The surface that this antibody Fv covered on the bacterial phosphocarrier protein HPr had two parts. One was a helix rich in charged side chains, and the other was a loop and short helix carrying two neighbouring leucines.

The target sequence: MVSRIIEITNKSGLHVRPAARLSKAAEHCSSKVEIVYEGTVINAKSLLNIVSKAIAKGTEVELRCTGTNEEEDLEYMAEAFQNLE

The starting design: VH: DVQLQESGPSLVKPSQTLSLTCSVTGDSITTDSWSWIRKFPGNRLEYMGYVLDDGGTGYNPSLKSRISITRDTSKNQYYLDLNSVTTEDTATYYCANDELDYWGQGTLVTVSA VL: DIVLTQSPATLSVTPGNSVSLSCRASQSIDELLHWYQQKSHESPRLLIKYADLLASGIPSRFRGRGRGTRFRLSINSVETEDFGMYFCQQILNLIMTFGGGTKLEIK

Every structure here was predicted, and every effect came from comparing modelled interfaces, with nothing measured. Binder residues are marked heavy or light and numbered sequentially along each chain, while unmarked residues belong to HPr. Each trial was made on the best design so far, called the parent.

Trial 1 combined D to W at heavy position 54 with Y to K at light position 50, and the predicted call was far worse. The tyrosine had lain against A20, S23 and K24. Lysine gained a salt bridge to E27 but gave up A20 and a hydrogen bond to S23. Heavy position 54 only grazed the target in either form, so the lost tyrosine was the likelier cause.

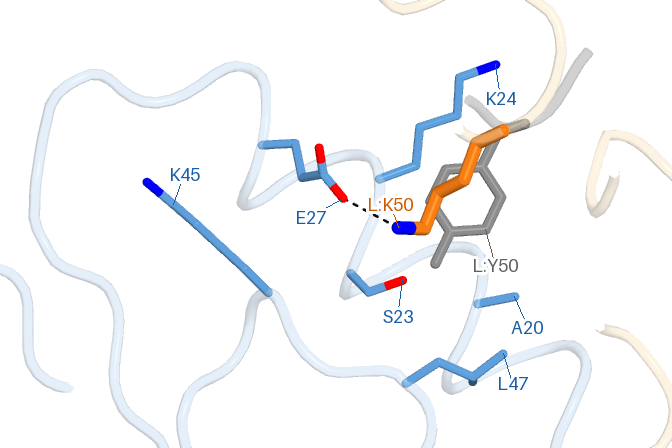
Y to K at light position 50, with the old side chain gray, the new one orange, and target residues including A20, S23, K24 and E27 blue. Dashes in these pictures mark polar contacts in a single prediction; some don't hold up in repeat predictions, and the text doesn't count them.

In trial 2, with L to R at light position 53 and L to I at light position 92, affinity was estimated to be far below the parent's. Light L53 had spanned K24, E27 and H28, whereas arginine kept only K24, placing two positive charges together. Light position 92 still touched R17. Repulsion may have contributed, and new salt bridges to R21 elsewhere did not compensate.

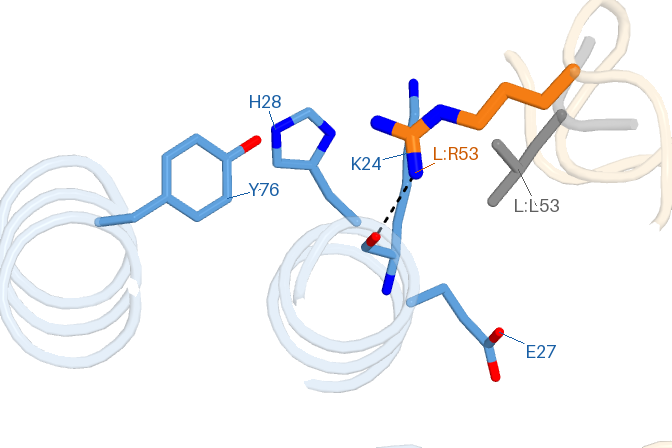
L to R at light position 53, with K24, E27 and H28.

When trial 3 changed I to Q at light position 29, predicted binding stayed put. Both side chains merely brushed R17, leaving little to gain or lose.

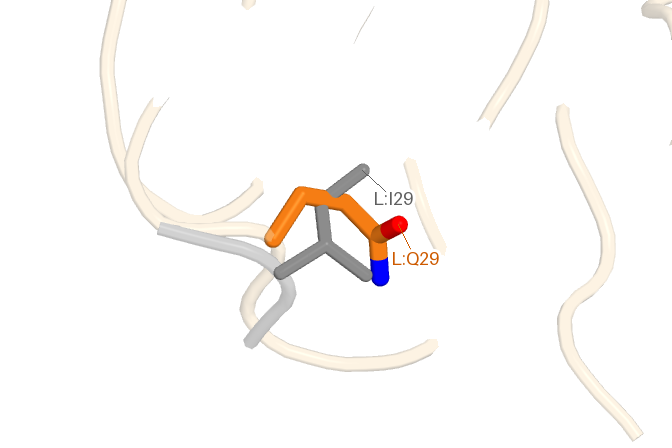
I to Q at light position 29, with no target residue near enough to draw.

For trial 4, Y to L at light position 50 and L to I at light position 94, the computed call was worse. The new leucine held K24 but lost A20 and S23, while light I94 lost steady contact with L48 and V51. Both parts of the site were less well covered, and either mutation could have been responsible.

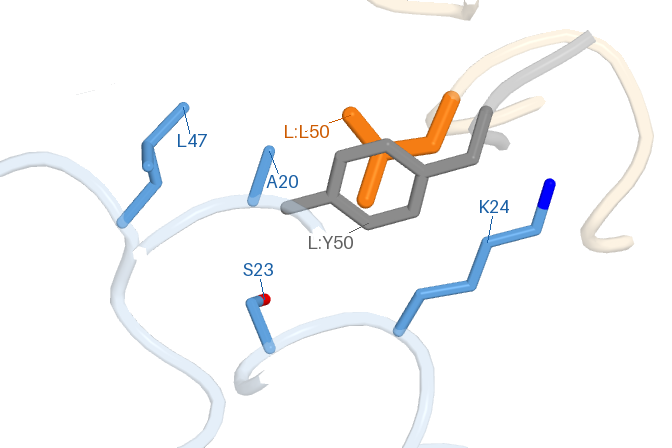
Y to L at light position 50, with A20, S23 and K24.

Trial 5 paired S to D at light position 28 with Y to D at light position 50, and estimated affinity was much lower than the parent's. Light position 28 stayed at the fringe of R17. The short light D50 retained only contact with K24, suggesting that a negative charge near this lysine was a poor substitute for a broad ring.

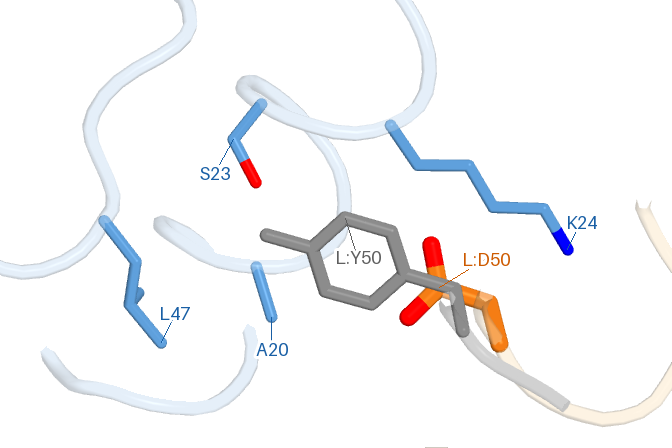
Y to D at light position 50, with A20, S23 and K24.

With L to I at light position 32 in trial 6, predicted binding went up. Leucine had touched only A20, while isoleucine reached R17 too. Nearby, light S28 gained a backbone hydrogen bond to R17, and light L92 met V16. Branching closer to the backbone apparently fitted this end of the helix better. This variant became the parent.

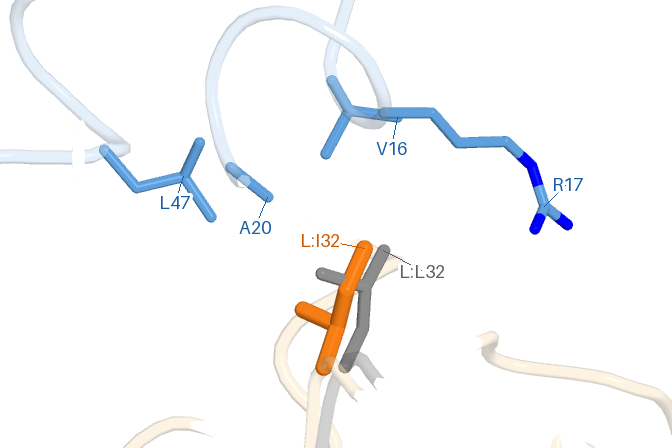
L to I at light position 32, with V16, R17 and A20.

Trial 7 made I to H at light position 32 and Y to L at light position 50, and the predicted call was far worse. The original pair had covered R17, A20, S23 and K24. The variant could not be placed reliably on HPr, so no new contacts could explain the result.

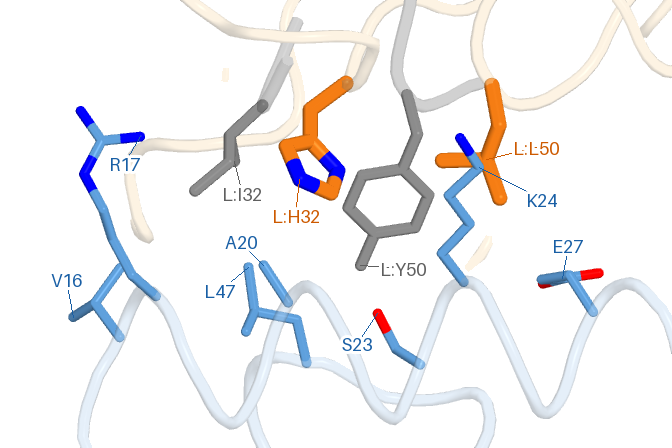
I to H at light position 32 and Y to L at light position 50, with R17, A20, S23 and K24.

After E to Q at heavy position 99 in trial 8, estimated affinity was close to the parent's. Glutamine stayed against K45 and S46 and removed a negative charge near E27, but lost hydrogen bonds to N43 and the S46 backbone. These effects may have cancelled, and the mutation was not kept.

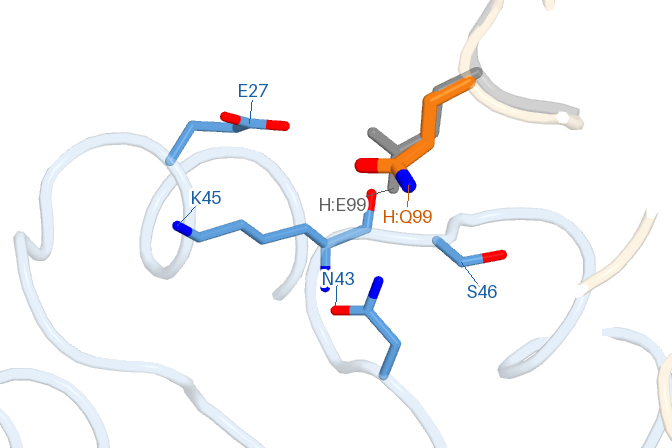
E to Q at heavy position 99, with E27, N43, K45 and S46.

Trial 9 introduced S to N at heavy position 33 and Y to F at heavy position 50, and modelled binding held level. Asparagine traded the serine's hydrogen bond to N49 for contact with L48. Phenylalanine rested on L48 as tyrosine had, suggesting that this hydroxyl was dispensable. The parent was retained.

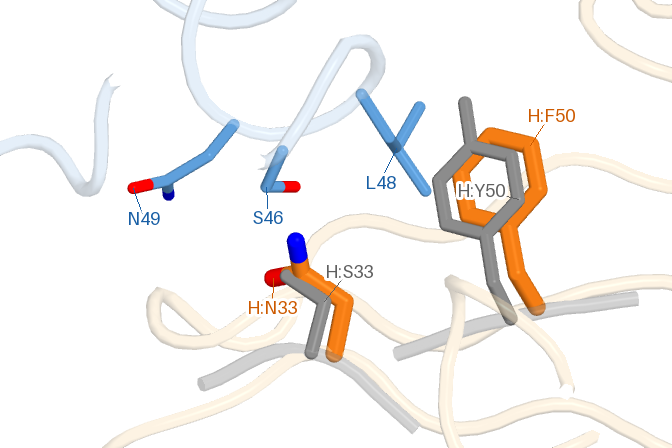
S to N at heavy position 33 and Y to F at heavy position 50, with S46, L48 and N49.

For trial 10, I to E at light position 32 and I to M at light position 91, the computed call was far worse. Glutamate kept A20 but lost R17, forming no salt bridge despite its opposite charge. Methionine preserved contact with L47, while heavy E99 lost S46 and light Y50 lost A20. A charge beside the nonpolar A20 was plausibly costly, though the mutations were not separated.

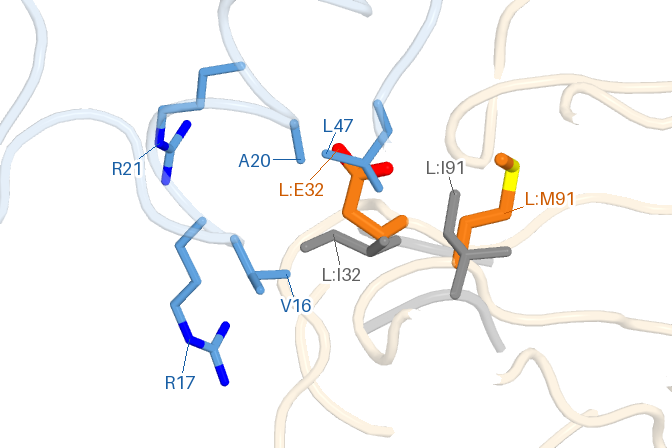
I to E at light position 32 and I to M at light position 91, with R17, A20 and L47.

Trial 11 joined S to R at heavy position 33 with D to N at heavy position 53, and estimated affinity was lower than the parent's. Arginine leaned on L48 in place of the hydrogen bond to N49, and asparagine forfeited the salt bridge to K53. Heavy L52 also left L48 and S52. A more positive binder surface probably suited the neighbourhood of K53 less well.

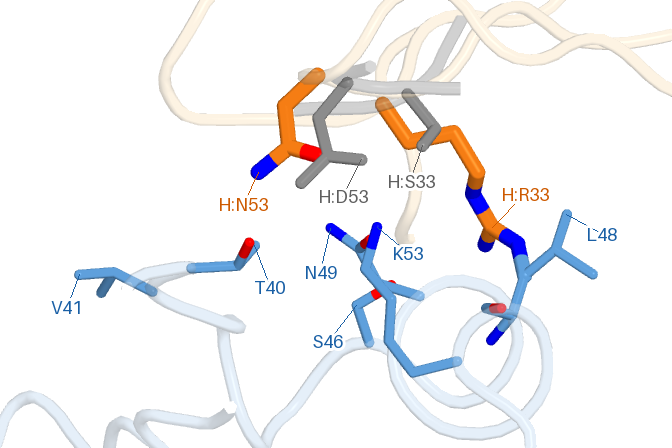
S to R at heavy position 33 and D to N at heavy position 53, with L48, N49 and K53.

When trial 12 made D to S at heavy position 98 and M to G at light position 96, predicted binding rose. Serine kept contact with L48 but surrendered the aspartate's hydrogen bond to S46. Heavy E99 now bonded to S46 and shifted its backbone partner from S46 to L47. Light position 96 had no steady target contact before or after. The smaller residues may have let the heavy loop settle differently, but neither could be credited alone. Both passed into the new parent.

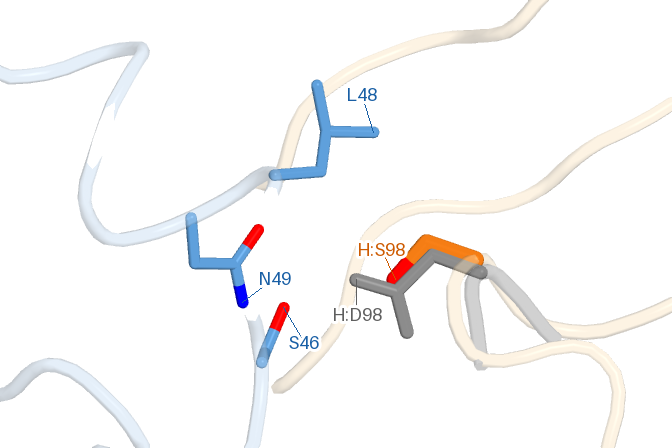
D to S at heavy position 98, with S46, L48 and N49.

Trial 13 brought S to E at heavy position 33 and L to E at light position 92, and the predicted call was no real difference. Heavy E33 kept the hydrogen bond to N49, added one to S46 and touched L48. Light E92 gained a salt bridge to R17 but lost V16, while light D30 moved its bridge from R17 to R21. The cost of stripping water from two carboxylates may have offset the new bonds. Neither was kept.

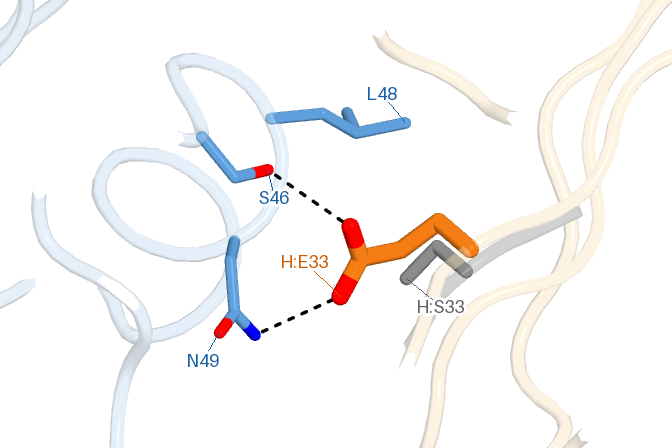
S to E at heavy position 33, with S46, L48 and N49.

In trial 14, with D to G at heavy position 54 and E to Q at heavy position 99, estimated affinity remained near the parent's. Glycine removed only a glancing contact with K53. Glutamine stayed against S46 without the hydrogen bonds to S46 and L47, so those bonds alone seemed not to explain the gain in trial 12. The parent stood.

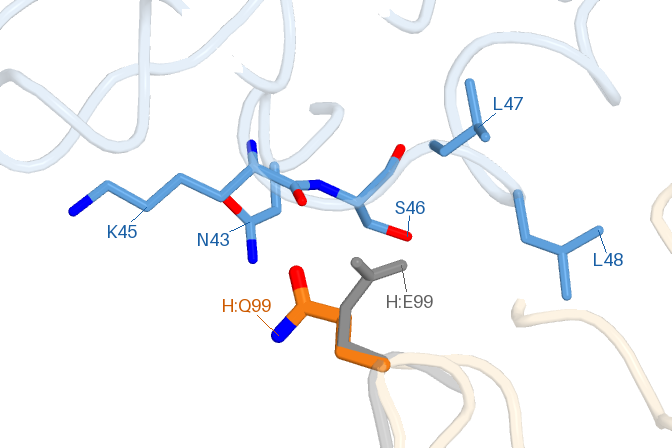
E to Q at heavy position 99, with K45, S46 and L47.

With E to R at heavy position 99 and Y to R at light position 50 in trial 15, modelled binding went down. Heavy R99 exchanged its hydrogen bonds for a salt bridge to E27. Light R50 hydrogen-bonded along the helix but lacked the ring's packing against A20 and S23. Heavy S98 also lost L48, and light I32 lost R17. Polar links apparently could not replace close fit.

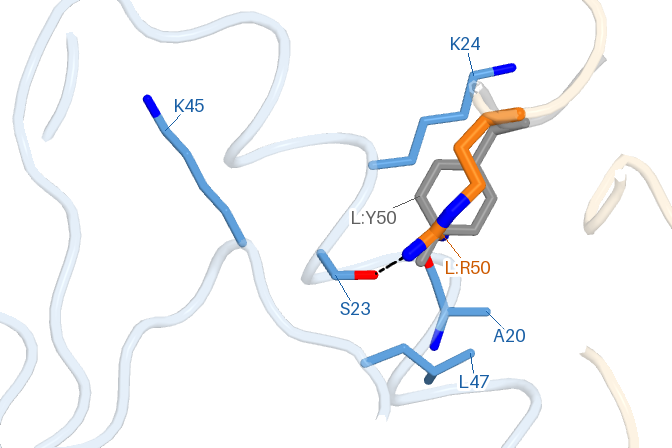
Y to R at light position 50, with A20, S23 and K24.

For trial 16, D to W at light position 30 and L to E at light position 53, the computed call was far worse. Tryptophan lay against R17 but could not keep the salt bridge. Glutamate paired with K24 while abandoning E27 and H28. As in trial 2, a charge at light position 53 covered less of the helix, although both results included a second mutation.

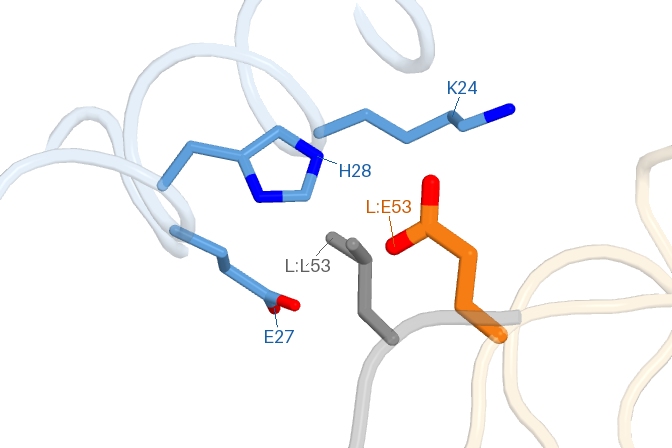
L to E at light position 53, with K24, E27 and H28.

Trial 17 made E to Q at heavy position 99 alone, and affinity was estimated to be similar to the parent's. Glutamine touched K45 and S46 without the glutamate's hydrogen bonds, and heavy S98 slipped off L48. The negative charge thus appeared optional, and the parent was unchanged.

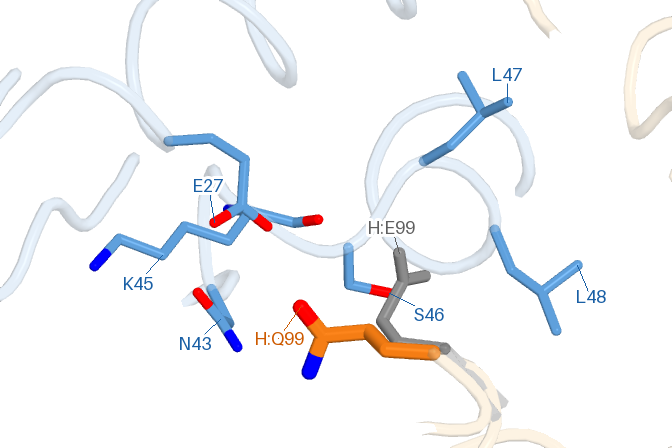
E to Q at heavy position 99, with K45, S46, L47 and L48.

When trial 18 changed S to W at heavy position 33, predicted binding fell. Tryptophan spread over L48, N49 and S52, but the hydrogen bond to N49 disappeared and light L94 lost L48. Since variants with asparagine or glutamate here had held level and the one with arginine had not, the position seemed to have a size limit.

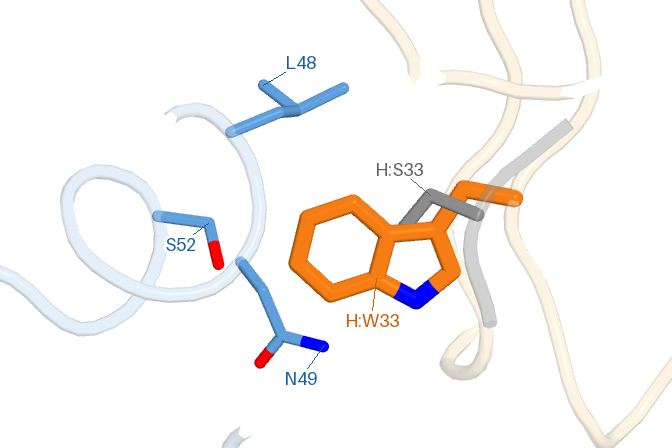
S to W at heavy position 33, with L48, N49 and S52.

The best design was that of trial 12, carrying L to I at light position 32, D to S at heavy position 98 and M to G at light position 96. Its interface was modelled with confidence, and it was predicted to bind far better than the start.

Its sequence: VH: DVQLQESGPSLVKPSQTLSLTCSVTGDSITTDSWSWIRKFPGNRLEYMGYVLDDGGTGYNPSLKSRISITRDTSKNQYYLDLNSVTTEDTATYYCANSELDYWGQGTLVTVSA VL: DIVLTQSPATLSVTPGNSVSLSCRASQSIDEILHWYQQKSHESPRLLIKYADLLASGIPSRFRGRGRGTRFRLSINSVETEDFGMYFCQQILNLIGTFGGGTKLEIK

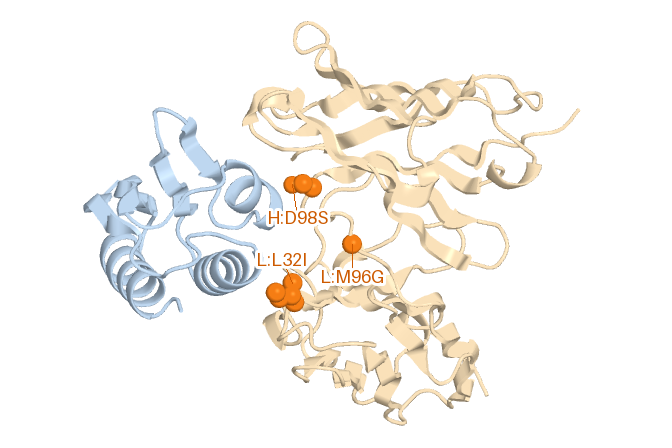
The whole final complex, with the target pale blue, the binder pale orange and the side chains that differ from the start as orange spheres.

On HPr's charged helix, the predictions favored close-fitting, uncharged side chains: isoleucine at light position 32 against R17 and A20, tyrosine at light position 50 across A20, S23 and K24, and leucine at light position 53 over K24, E27 and H28. The last two were inferred only from paired mutations. Salt bridges bordered the interface, from light D30 to R17, light D52 to K24, light K49 to E27 and heavy D53 to K53.

Around L47 and L48, the favored design kept nonpolar cover from light I91, light L94, heavy Y50 and heavy L52. It had small residues jointly at heavy position 98 and light position 96, and accepted glutamate or glutamine at heavy position 99. The predictions argued against great bulk at heavy position 33, against removing the acids that faced R17 and K53, and against trading packing on the helix for an extra charge.